# Nanobody variants against the ribosomal maturation protein DarP

The target was the dual-action ribosomal maturation protein DarP from Pseudomonadota, possibly one domain of it. The starting design was a nanobody, a single antibody domain that binds mainly through three loops, CDR1 to CDR3. Residues are numbered sequentially along each chain as shown.

Target sequence: MNVDTNKSKSQLKRELHALQQLGRDLVELPPKSLLKLSLSEPLFDAIREARGLNRGARQRQLRYIGGILPRDDVARIRSQLHDLLYPGREAAERFHKVEQWRDALLVGDEQAINDVVARFPGAQRQQLRQFVRKARKEAQQNKPPKAARLLFQYLRNLLDAPA

Starting design: QVQLVESGGGSVQAGGSLRLSCAASGSISSIEIIGWYRQAPGKQRELVAAIDSDDDTGYADFVKGRFTISRDNAKNTVYLQMNSLKPEDTAVYYCKAYPPLRPNRPRRTSYWGQGTQVTVSS

The predicted pose of the binder on its target:
């Protein structure tokens, strides 16, 4: 009698199918996108070879890929793949980050400016002070928030600068 | 058939720089992908950086921002500029070329260089 495990046969089958689906997703990536993943050489080669196969040969190669995937860091690969497939999510997170920095500057004091300059070496203290001053004046006067919008754009450009 | 000749390896202190070169015997513009791999003792070879025929590039997470891959088609050479080197970057670095896949009968055709040792001391 085989020893029963905590994982059912249904769980093991679902895990295998998930690895095979991950392999299929990797094979279907544009070649440029595949270059951006940190794959081991055997896995990268297997995926590239699968792109040149048709029908049954491709299905056999996908099973092989599913079998070798666990030798790599599958969680990292899933995360990298997700970021490639859903860049709008990353853009939304960056947008919210920039909003948080803008709002901190508008309600904060000189320490908020120091924090931004420490985080972003390209930030200019006097430019930040000028944006904040104008944005506060516009808010007090119920004017359209032009300076707050320009501050947002300035911070976004700092965040988008190459690391 | 493509032959690859690597150069530029050596020993440097942490924080130093090296530039690796991979010279190809044929036109690199006819090669689909050229990549740098590295292998530390007891580990599998892992991708470091790759460049395709359209100059699209990819980098492993551990080297992004520190290394830059480029190519010079006139010299049939691909470069890996390695800056801010760390002891963890110590490995044998290999250049690998992937010619275009052929339909219906792709073969595992790729060409390796001999490797060049990079040693980064603390």
């Amino acid at each position: 009698m085989n020893v029963d495990t905590n994982k059912s046969k249904s769980q093991l089958k679902r895990e295998l199918h998930a690895l095979q689906q991950l392999g299929r997703d990797l094979v279907e990536l544009p070649p440029k996108s595949l270059l951006k993943l940190s794959l081991s050489e055997p896995l990268f080669d297997a995926i590239r070879e699968a792109r040149g196969l048709n029908r049954g040969a491709r299905q056999r190669q996908l099973r092989y890929i599913g079998g070798i995937l666990p030798r790599d860091d599958v969680a990292r690969i899933r995360s990298q793949l997700h970021d490639l497939l859903y860049p709008g999510r990353e853009a939304a997170e960056r947008f919210h980050k920039v909003e948080q920095w803008r709002d901190a500057l508008l309600v904060g004091d000189e320490q908020a400016i120091n924090d931004v300059v420490a985080r972003f070496p390209g930030a200019q203290r006097q430019q930040l002070r000028q944006f904040v001053r104008k944005a506060r004046k516009e808010a007090q006067q119920n004017k359209p928030p032009k300076a707050a919008r320009l501050l947002f754009q300035y911070l976004r450009n700092l965040l988008d600068a190459p690391a | 058939q493509v032959q690859l000749v690597e150069s530029g390896g050596g020993s440097v202190q942490a924080g130093g720089s090296l530039r690796l070169s991979c010279a190809a015997s044929g036109s690199i513009s006819s090669i689909e992908i050229i990549g740098w791999y590295r292998q530390a003792p007891g580990k599998q070879r892992e991708l470091v950086a790759a460049i395709d025929s359209d100059d699209d590039t990819g980098y492993a997470d551990f080297v992004k921002g520190r290394f830059t891959i480029s190519r010079d088609n006139a010299k049939n050479t691909v470069y890996l500029q390695m800056n801010s080197l760390k002891p963890e970057d110590t490995a044998v670095y290999y250049c690998k070329a992937y010619p275009p896949l052929r339909p219906n009968r792709p073969r595992r055709t790729s060409y390796w260089g001999q490797g060049t040792q990079v040693t980064v001391s603390s």

In the starting model, the nanobody sat across two helical stretches of the target and the loops beside them. CDR1 and CDR2 lay over the first stretch: Ile33 and Asp52 rested on target Leu35, Asp56 lay against target Lys32, and Glu32 formed a salt bridge with target Arg48. CDR3 covered the second. There, Lys96 formed salt bridges with target Glu41 and Asp45, while Tyr98 lay over target Phe44 and Arg48 and hydrogen-bonded to target Asp45. Leu101 also covered Arg48, Asn104 hydrogen-bonded to target Asn54, and Pro106 sat on target Leu53. Framework residues Tyr37 and Trp112 flanked target Glu41, and Asp61 hydrogen-bonded to target Ser38 through its backbone and to target Gln80.

Structures and binding effects alike were computed, the effects by scoring modelled interfaces, and nothing was measured. Each variant was compared with the running best, which at first was the starting design.

1. The first variant combined p.Tyr98Leu + p.Pro106Ser, both in CDR3. Tyr98 covered target Phe44 and Arg48 and hydrogen-bonded to Asp45; Pro106 rested on target Leu53. The variant came out behind in the prediction, and the starting design stayed the running best. The model did not place the new side chains reliably, so their contacts cannot be described. Leucine has neither an aromatic ring nor a hydroxyl, which may have contributed.

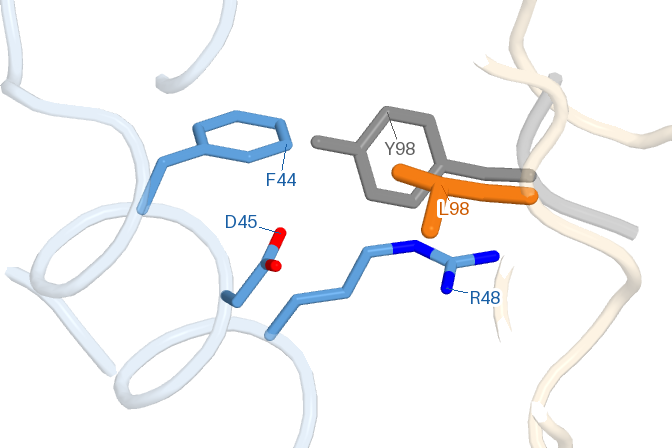
Close-up of p.Tyr98Leu with target Phe44, Asp45 and Arg48; the old side chain is gray, the new one orange and the target's residues blue. Only one of the repeated predictions is pictured each time, with dashes for its possible hydrogen bonds; a bond that most other predictions lack is treated as absent in the text.

2. The next variant carried p.Pro106Ile + p.Arg108Gly. Pro106 sat on target Leu53, while Arg108 only grazed target Asp45 and Glu49. Predicted binding was essentially unchanged, and the replacements were not carried forward. Ile106 kept the contact with Leu53, and Gly108 still brushed Glu49. One nonpolar side chain had probably stood in for another at position 106, while Arg108 had little contact to lose.

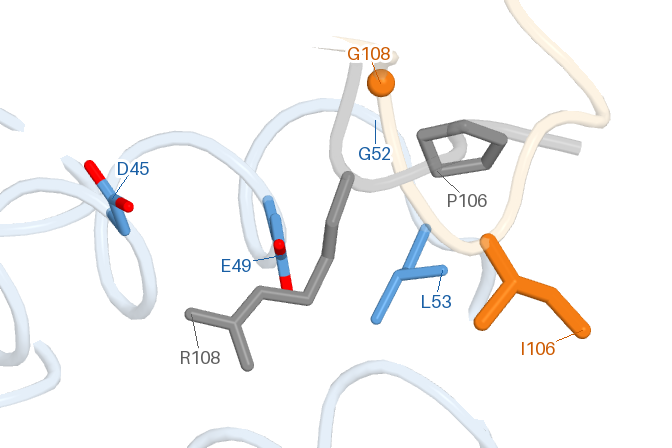
Close-up of p.Pro106Ile and p.Arg108Gly with target Asp45, Glu49, Gly52 and Leu53.

3. Three replacements were made together: p.Ile31Phe + p.Asp54Asn + p.Tyr59Gln. Binder residues Ile31 and Asp54 had no steady contact with the target, and Tyr59 lightly touched target Leu35, Lys36 and Ser38. Predicted binding was improved, and the variant became the running best. Phe31 and Asn54 still made no steady contact, and Gln59 kept only light touches on Leu35 and Lys36. Elsewhere, Tyr98 now also lay against target Asp45. The contacts at the replaced positions do not explain the gain.

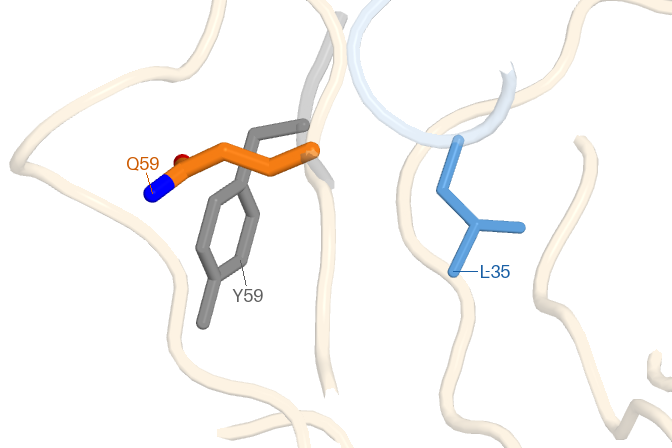
Close-up of p.Tyr59Gln with target Leu35.

4. This variant joined p.Ala50Tyr + p.Tyr98Phe + p.Arg105Lys. Ala50 brushed target Leu35, Tyr98 covered target Phe44, Asp45 and Arg48 and hydrogen-bonded to Asp45, and Arg105 had no steady contact. The variant fell far behind in the prediction, leaving the running best in place. No dependable arrangement emerged for the new side chains. Phenylalanine keeps the ring but lacks the hydroxyl, a possible factor that cannot be separated from the other two changes.

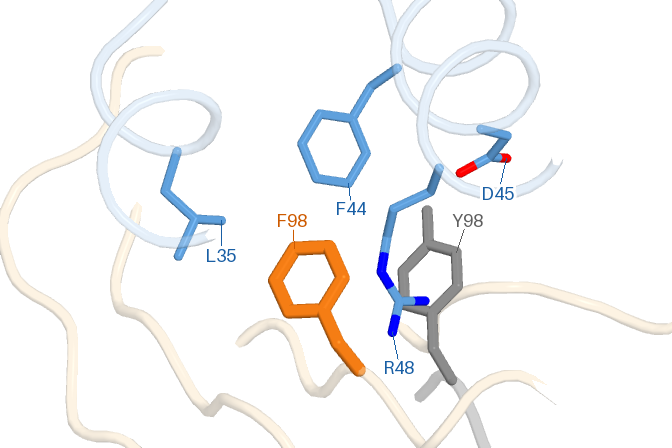
Close-up of p.Tyr98Phe with target Leu35, Phe44, Asp45 and Arg48.

5. Next came p.Ile33Val + p.Leu101Met, two exchanges between nonpolar side chains. Ile33 rested on target Leu35, and Leu101 covered target Arg48 and Arg51. Predicted binding was reduced, so the running best was retained. Val33 still met Leu35, but Met101 covered only Arg48. The smaller valine and the lost contact with Arg51 may each have played a part.

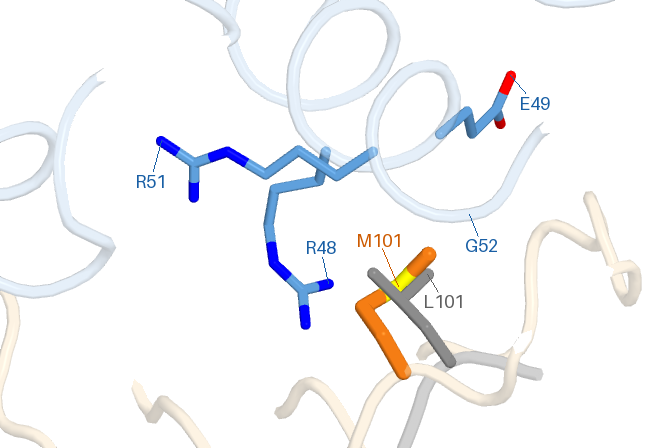
Close-up of p.Leu101Met with target Arg48, Glu49, Arg51 and Gly52.

6. Here the replacements were p.Gln59Asn + p.Tyr98Gln + p.Leu101Ser. Gln59 skimmed target Leu35 and Lys36; Tyr98 combined its hydrogen bond to target Asp45 with broad contact over Phe44, Asp45 and Arg48; Leu101 lay on target Arg48 and Arg51. The prediction put this variant far behind, and it was set aside. Asn59 kept the same light touches. Gln98 hydrogen-bonded to Asp45 and Arg48 but no longer covered the surface, and Ser101 merely grazed target Gly52. Ile33 gained contact with Arg48. The loss of aromatic and nonpolar bulk in CDR3 probably outweighed the added hydrogen bonding.

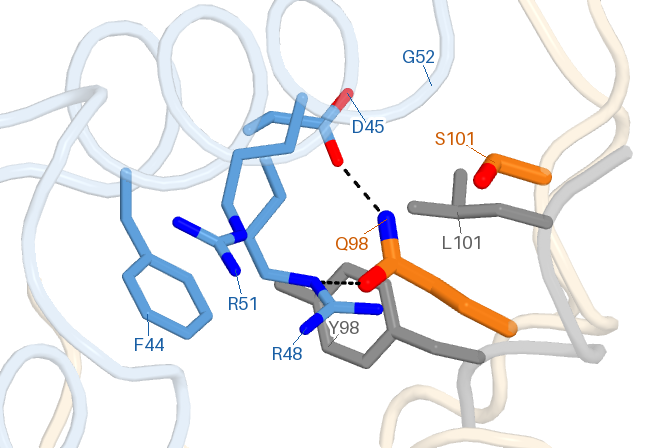
Close-up of p.Tyr98Gln and p.Leu101Ser with target Phe44, Asp45, Arg48, Arg51 and Gly52.

7. The pair p.Glu32Asp + p.Gly58Leu changed CDR1 and CDR2. Glu32 held a salt bridge with target Arg48, and Gly58 lightly touched target Leu35 and Lys36. The variant came out behind, and the running best did not change. Asp32 preserved the salt bridge, Leu58 settled on Leu35 and Lys36, and Ala50 moved onto Leu35. However, the whole nanobody shifted, losing backbone hydrogen bonds from Arg45 to target Glu41 and from Asp61 to target Ser38. Bulk at position 58 may have gained local contact at the expense of the wider fit.

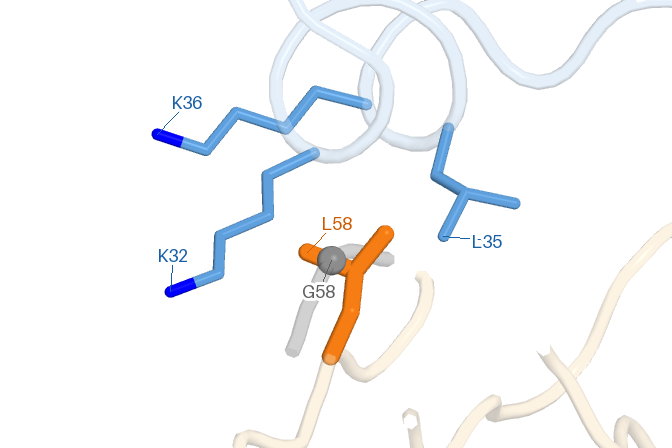
Close-up of p.Gly58Leu with target Lys32, Leu35 and Lys36.

8. The following variant paired p.Ala50Trp + p.Asn104Leu. Ala50 skimmed target Leu35. Asn104 shared a backbone hydrogen bond with target Gly52, and its side chain bonded to the backbone of target Asn54, with a further hydrogen bond to that residue. Predicted binding was reduced, and neither change was kept. Trp50 covered target Lys32 and Leu35, but Leu104 had no steady contact, and the backbone bond from Asp61 to target Ser38 disappeared. A leucine side chain cannot hydrogen-bond, which probably made it a poor substitute for Asn104.

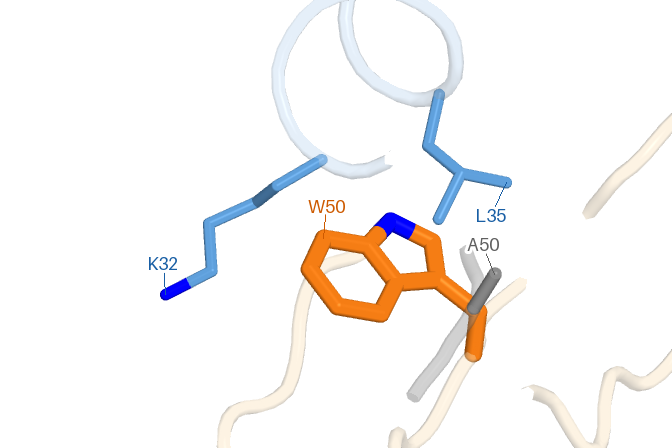
Close-up of p.Ala50Trp with target Lys32 and Leu35.

9. Three positions changed in p.Thr57Asp + p.Gly58Asn + p.Pro103Glu. Thr57 and Gly58 each brushed target Leu35 and Lys36, and Pro103 brushed target Gly52. This variant, too, was predicted to bind less well than the running best, which stood. Asp57 lost its light contact, but Asn58 covered Leu35 and Lys36 and hydrogen-bonded to the backbone of Leu35. Glu103 still grazed Gly52, while Thr109 gained contact and a hydrogen bond with target Glu49. These mostly added contacts do not explain the weaker prediction.

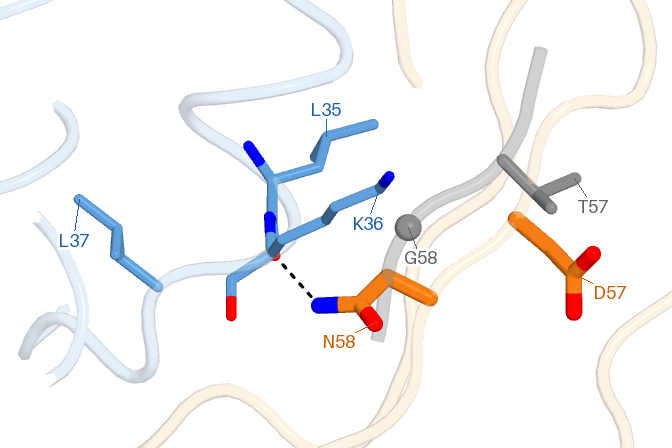
Close-up of p.Gly58Asn and p.Thr57Asp with target Leu35, Lys36 and Leu37.

10. Leucine was placed at position 58 again, now as p.Gly58Leu + p.Pro103Asn. Gly58 touched target Leu35 and Lys36 only lightly, as Pro103 did target Gly52. The result lay behind the running best, which was kept. Leu58 rested on Leu35, and Asn103 lost its contact. Glu32 gained contact with target Pro31, and Thr109 gained hydrogen bonds to target Arg48 and Glu49. Against this, Tyr98 no longer lay against Asp45, and the backbone bonds from Arg45 to Glu41 and Asp61 to Ser38 were lost, as in the earlier Leu58 variant. The bulkier residue may have disturbed the surrounding fit.

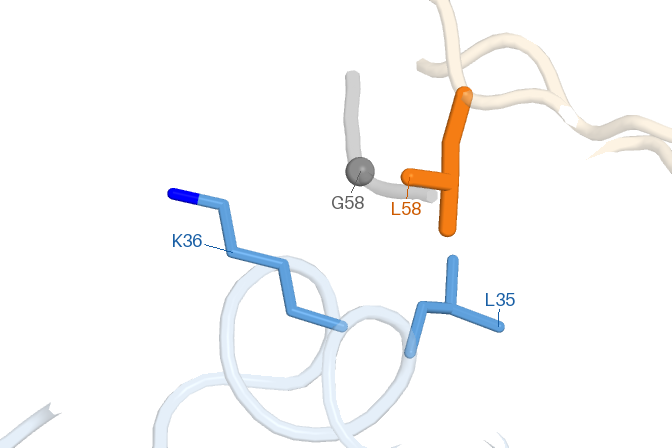
Close-up of p.Gly58Leu with target Leu35 and Lys36.

11. Another CDR3 variant combined p.Pro100Asp + p.Leu101Phe + p.Arg107Gly. Pro100 grazed target Arg48, Leu101 covered Arg48 and Arg51, and Arg107 lay against target Glu49. Predicted binding was greatly reduced, and the running best was unaffected. None of the three new residues made steady contact. The contact between Tyr98 and Asp45 was also lost, as were the backbone bonds from Arg45 and Asp61. This broad loss fits the size of the drop, but not which replacement caused it.

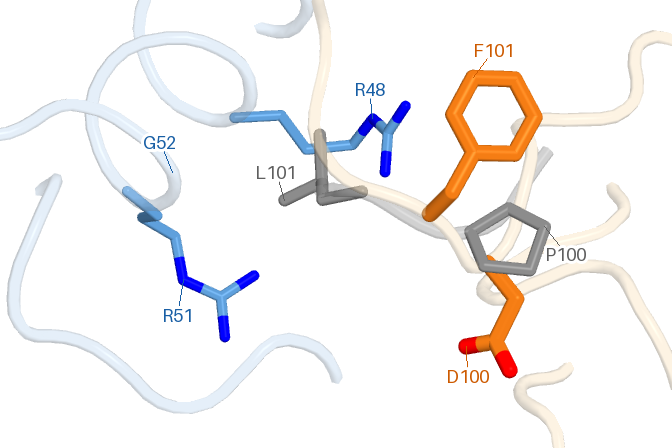
Close-up of p.Leu101Phe and p.Pro100Asp with target Arg48, Arg51 and Gly52.

12. CDR1 and CDR3 changed in p.Ile33Thr + p.Arg105Ser. Ile33 rested on target Leu35, whereas Arg105 had no steady partner. The variant came out behind in the prediction, and the running best remained. Thr33 only skimmed Leu35, and Ser105 lightly touched target Leu53. Threonine is smaller and more polar than isoleucine, so it probably suited the leucine surface less well.

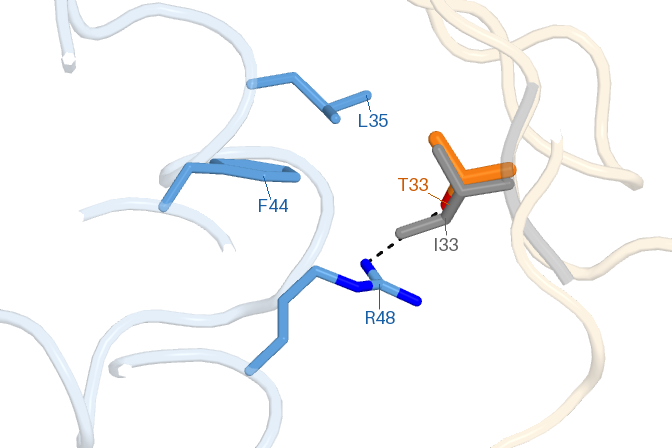
Close-up of p.Ile33Thr with target Leu35, Phe44 and Arg48.

13. The neighboring replacements p.Leu101Asp + p.Arg102Leu followed. Leu101 covered target Arg48 and Arg51, and Arg102 brushed target Gly52. Predicted binding was reduced, and the running best was unchanged. Asp101 only grazed Arg48, Arg51 and Gly52, while Leu102 made no steady contact. A negative charge near two arginines apparently did not make up for the lost nonpolar cover.

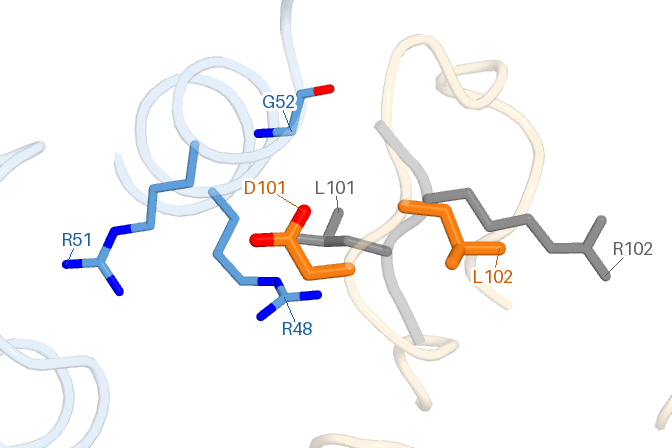
Close-up of p.Leu101Asp and p.Arg102Leu with target Arg48, Arg51 and Gly52.

14. This variant brought together p.Ile33Gln + p.Asp56Glu + p.Arg105Lys. Ile33 rested on target Leu35, Asp56 lay against target Lys32, and Arg105 had no steady contact. The prediction again favored the running best. Gln33 reached both Leu35 and target Phe44, Glu56 stayed against Lys32, and Lys105 brushed target Gly52. Contact was therefore kept or extended; the polar glutamine may have suited the nonpolar pair poorly, but the contacts alone do not settle it.

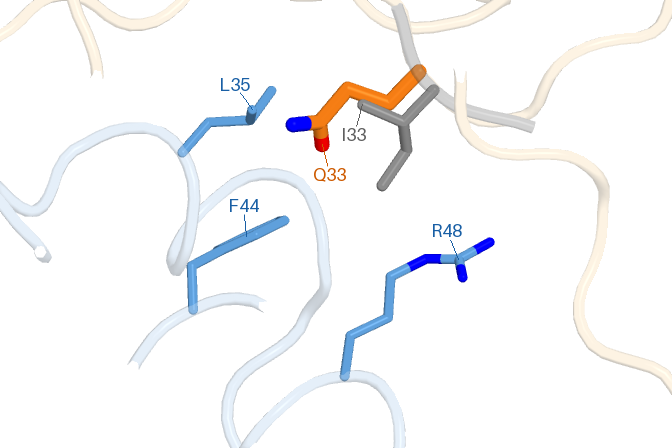
Close-up of p.Ile33Gln with target Leu35, Phe44 and Arg48.

15. Two charged residues were replaced in p.Glu32Asn + p.Arg107Ala. Glu32 formed a salt bridge with target Arg48, and Arg107 lay against target Glu49. The variant came out ahead in the prediction and became the running best. Asn32 hydrogen-bonded to Arg48 in place of the salt bridge, and Ala107 still met Glu49. An uncharged polar residue could evidently serve at position 32, although the contacts do not show why the prediction improved.

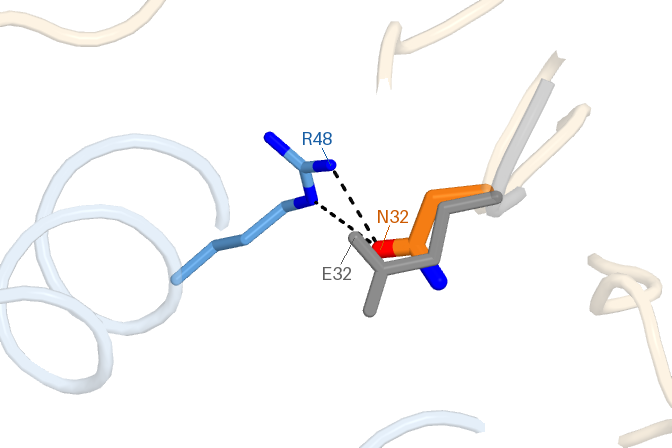
Close-up of p.Glu32Asn with target Arg48.

16. From this new running best, p.Asp52Glu + p.Tyr98Arg was tried. Asp52 rested on target Leu35, and Tyr98 covered target Phe44, Asp45 and Arg48 while hydrogen-bonding to Asp45. Predicted binding was far lower, and both replacements were dropped. Neither new side chain could be placed with confidence. Arginine at position 98 would bring positive charge toward target Arg48, a plausible but unproven cause.

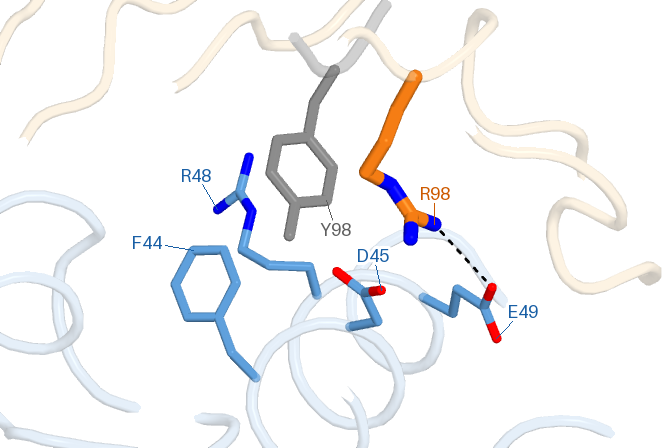
Close-up of p.Tyr98Arg with target Phe44, Asp45, Arg48 and Glu49.

17. The last variant held p.Asn32Ser + p.Asp52Leu. Asn32 hydrogen-bonded to target Arg48, and Asp52 rested on target Leu35. Predicted binding was improved, and this variant became the running best. Ser32 kept a hydrogen bond to Arg48, while Leu52 covered both Leu35 and target Pro31. Replacing a charged side chain with a nonpolar one probably suited that surface better, though the two changes were not tested apart.

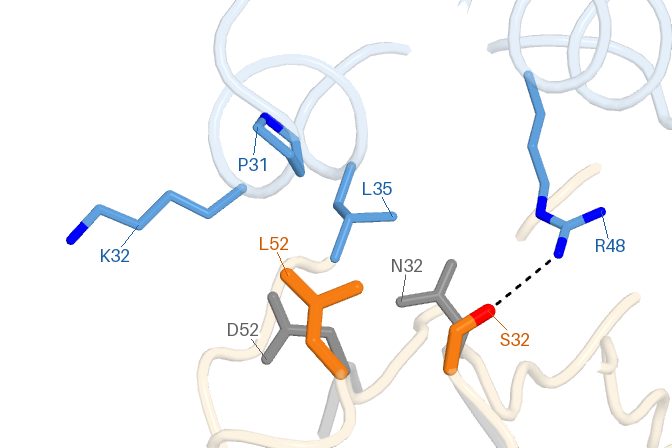
Close-up of p.Asp52Leu and p.Asn32Ser with target Pro31, Lys32, Leu35 and Arg48.

The overall best design was this last variant, predicted to bind far better than the starting design. It carried Phe31, Ser32, Leu52, Asn54, Gln59 and Ala107.

Final design: QVQLVESGGGSVQAGGSLRLSCAASGSISSFSIIGWYRQAPGKQRELVAAILSNDDTGQADFVKGRFTISRDNAKNTVYLQMNSLKPEDTAVYYCKAYPPLRPNRPARTSYWGQGTQVTVSS

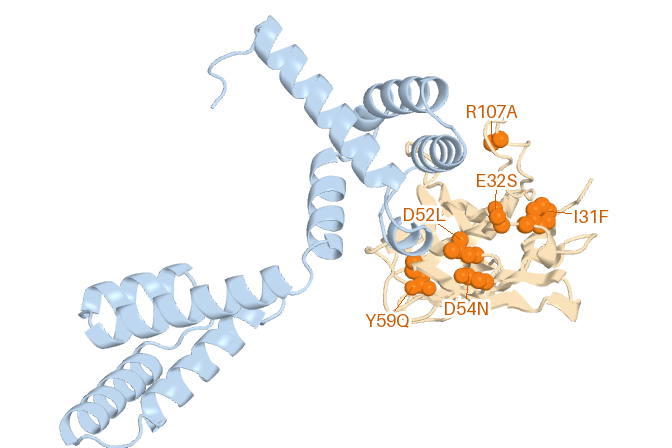
The whole final complex, with the target pale blue, the binder pale orange and the side chains that differ from the start shown as orange spheres.

Taken together, the predictions favored a binder that matched two kinds of surface on this target. Over Pro31 and Leu35, they favored nonpolar Leu52 in CDR2. Ile33, which met Phe44 in the final model, was best left alone: valine, threonine and glutamine all appeared in weaker variants, though always with other changes. Glycine at position 58 was also favored, since variants with leucine or asparagine there fell behind despite added contact.

Around Phe44, Asp45 and Arg48, the predictions favored Tyr98, which offers both an aromatic ring and a hydroxyl. Every variant that replaced it lost ground, but none tested it alone. Leu101 was similarly favored over Arg48 and Arg51, with the same reservation. At position 32, a small, uncharged polar residue that hydrogen-bonds to Arg48 appeared sufficient. Lys96, never varied, kept its salt bridges with Glu41 and Asp45.

At the edge of the site, Asn104 was worth keeping for its hydrogen bonds to Gly52 and Asn54, while Ala107 was compatible with Glu49. The predictions advised against polar or charged substitutes for Leu101, positive charge at position 98, and added bulk at positions 50 or 58. These cautions remain tentative because the replacements were tested in combination. More contact alone was not a reliable guide to better predicted binding.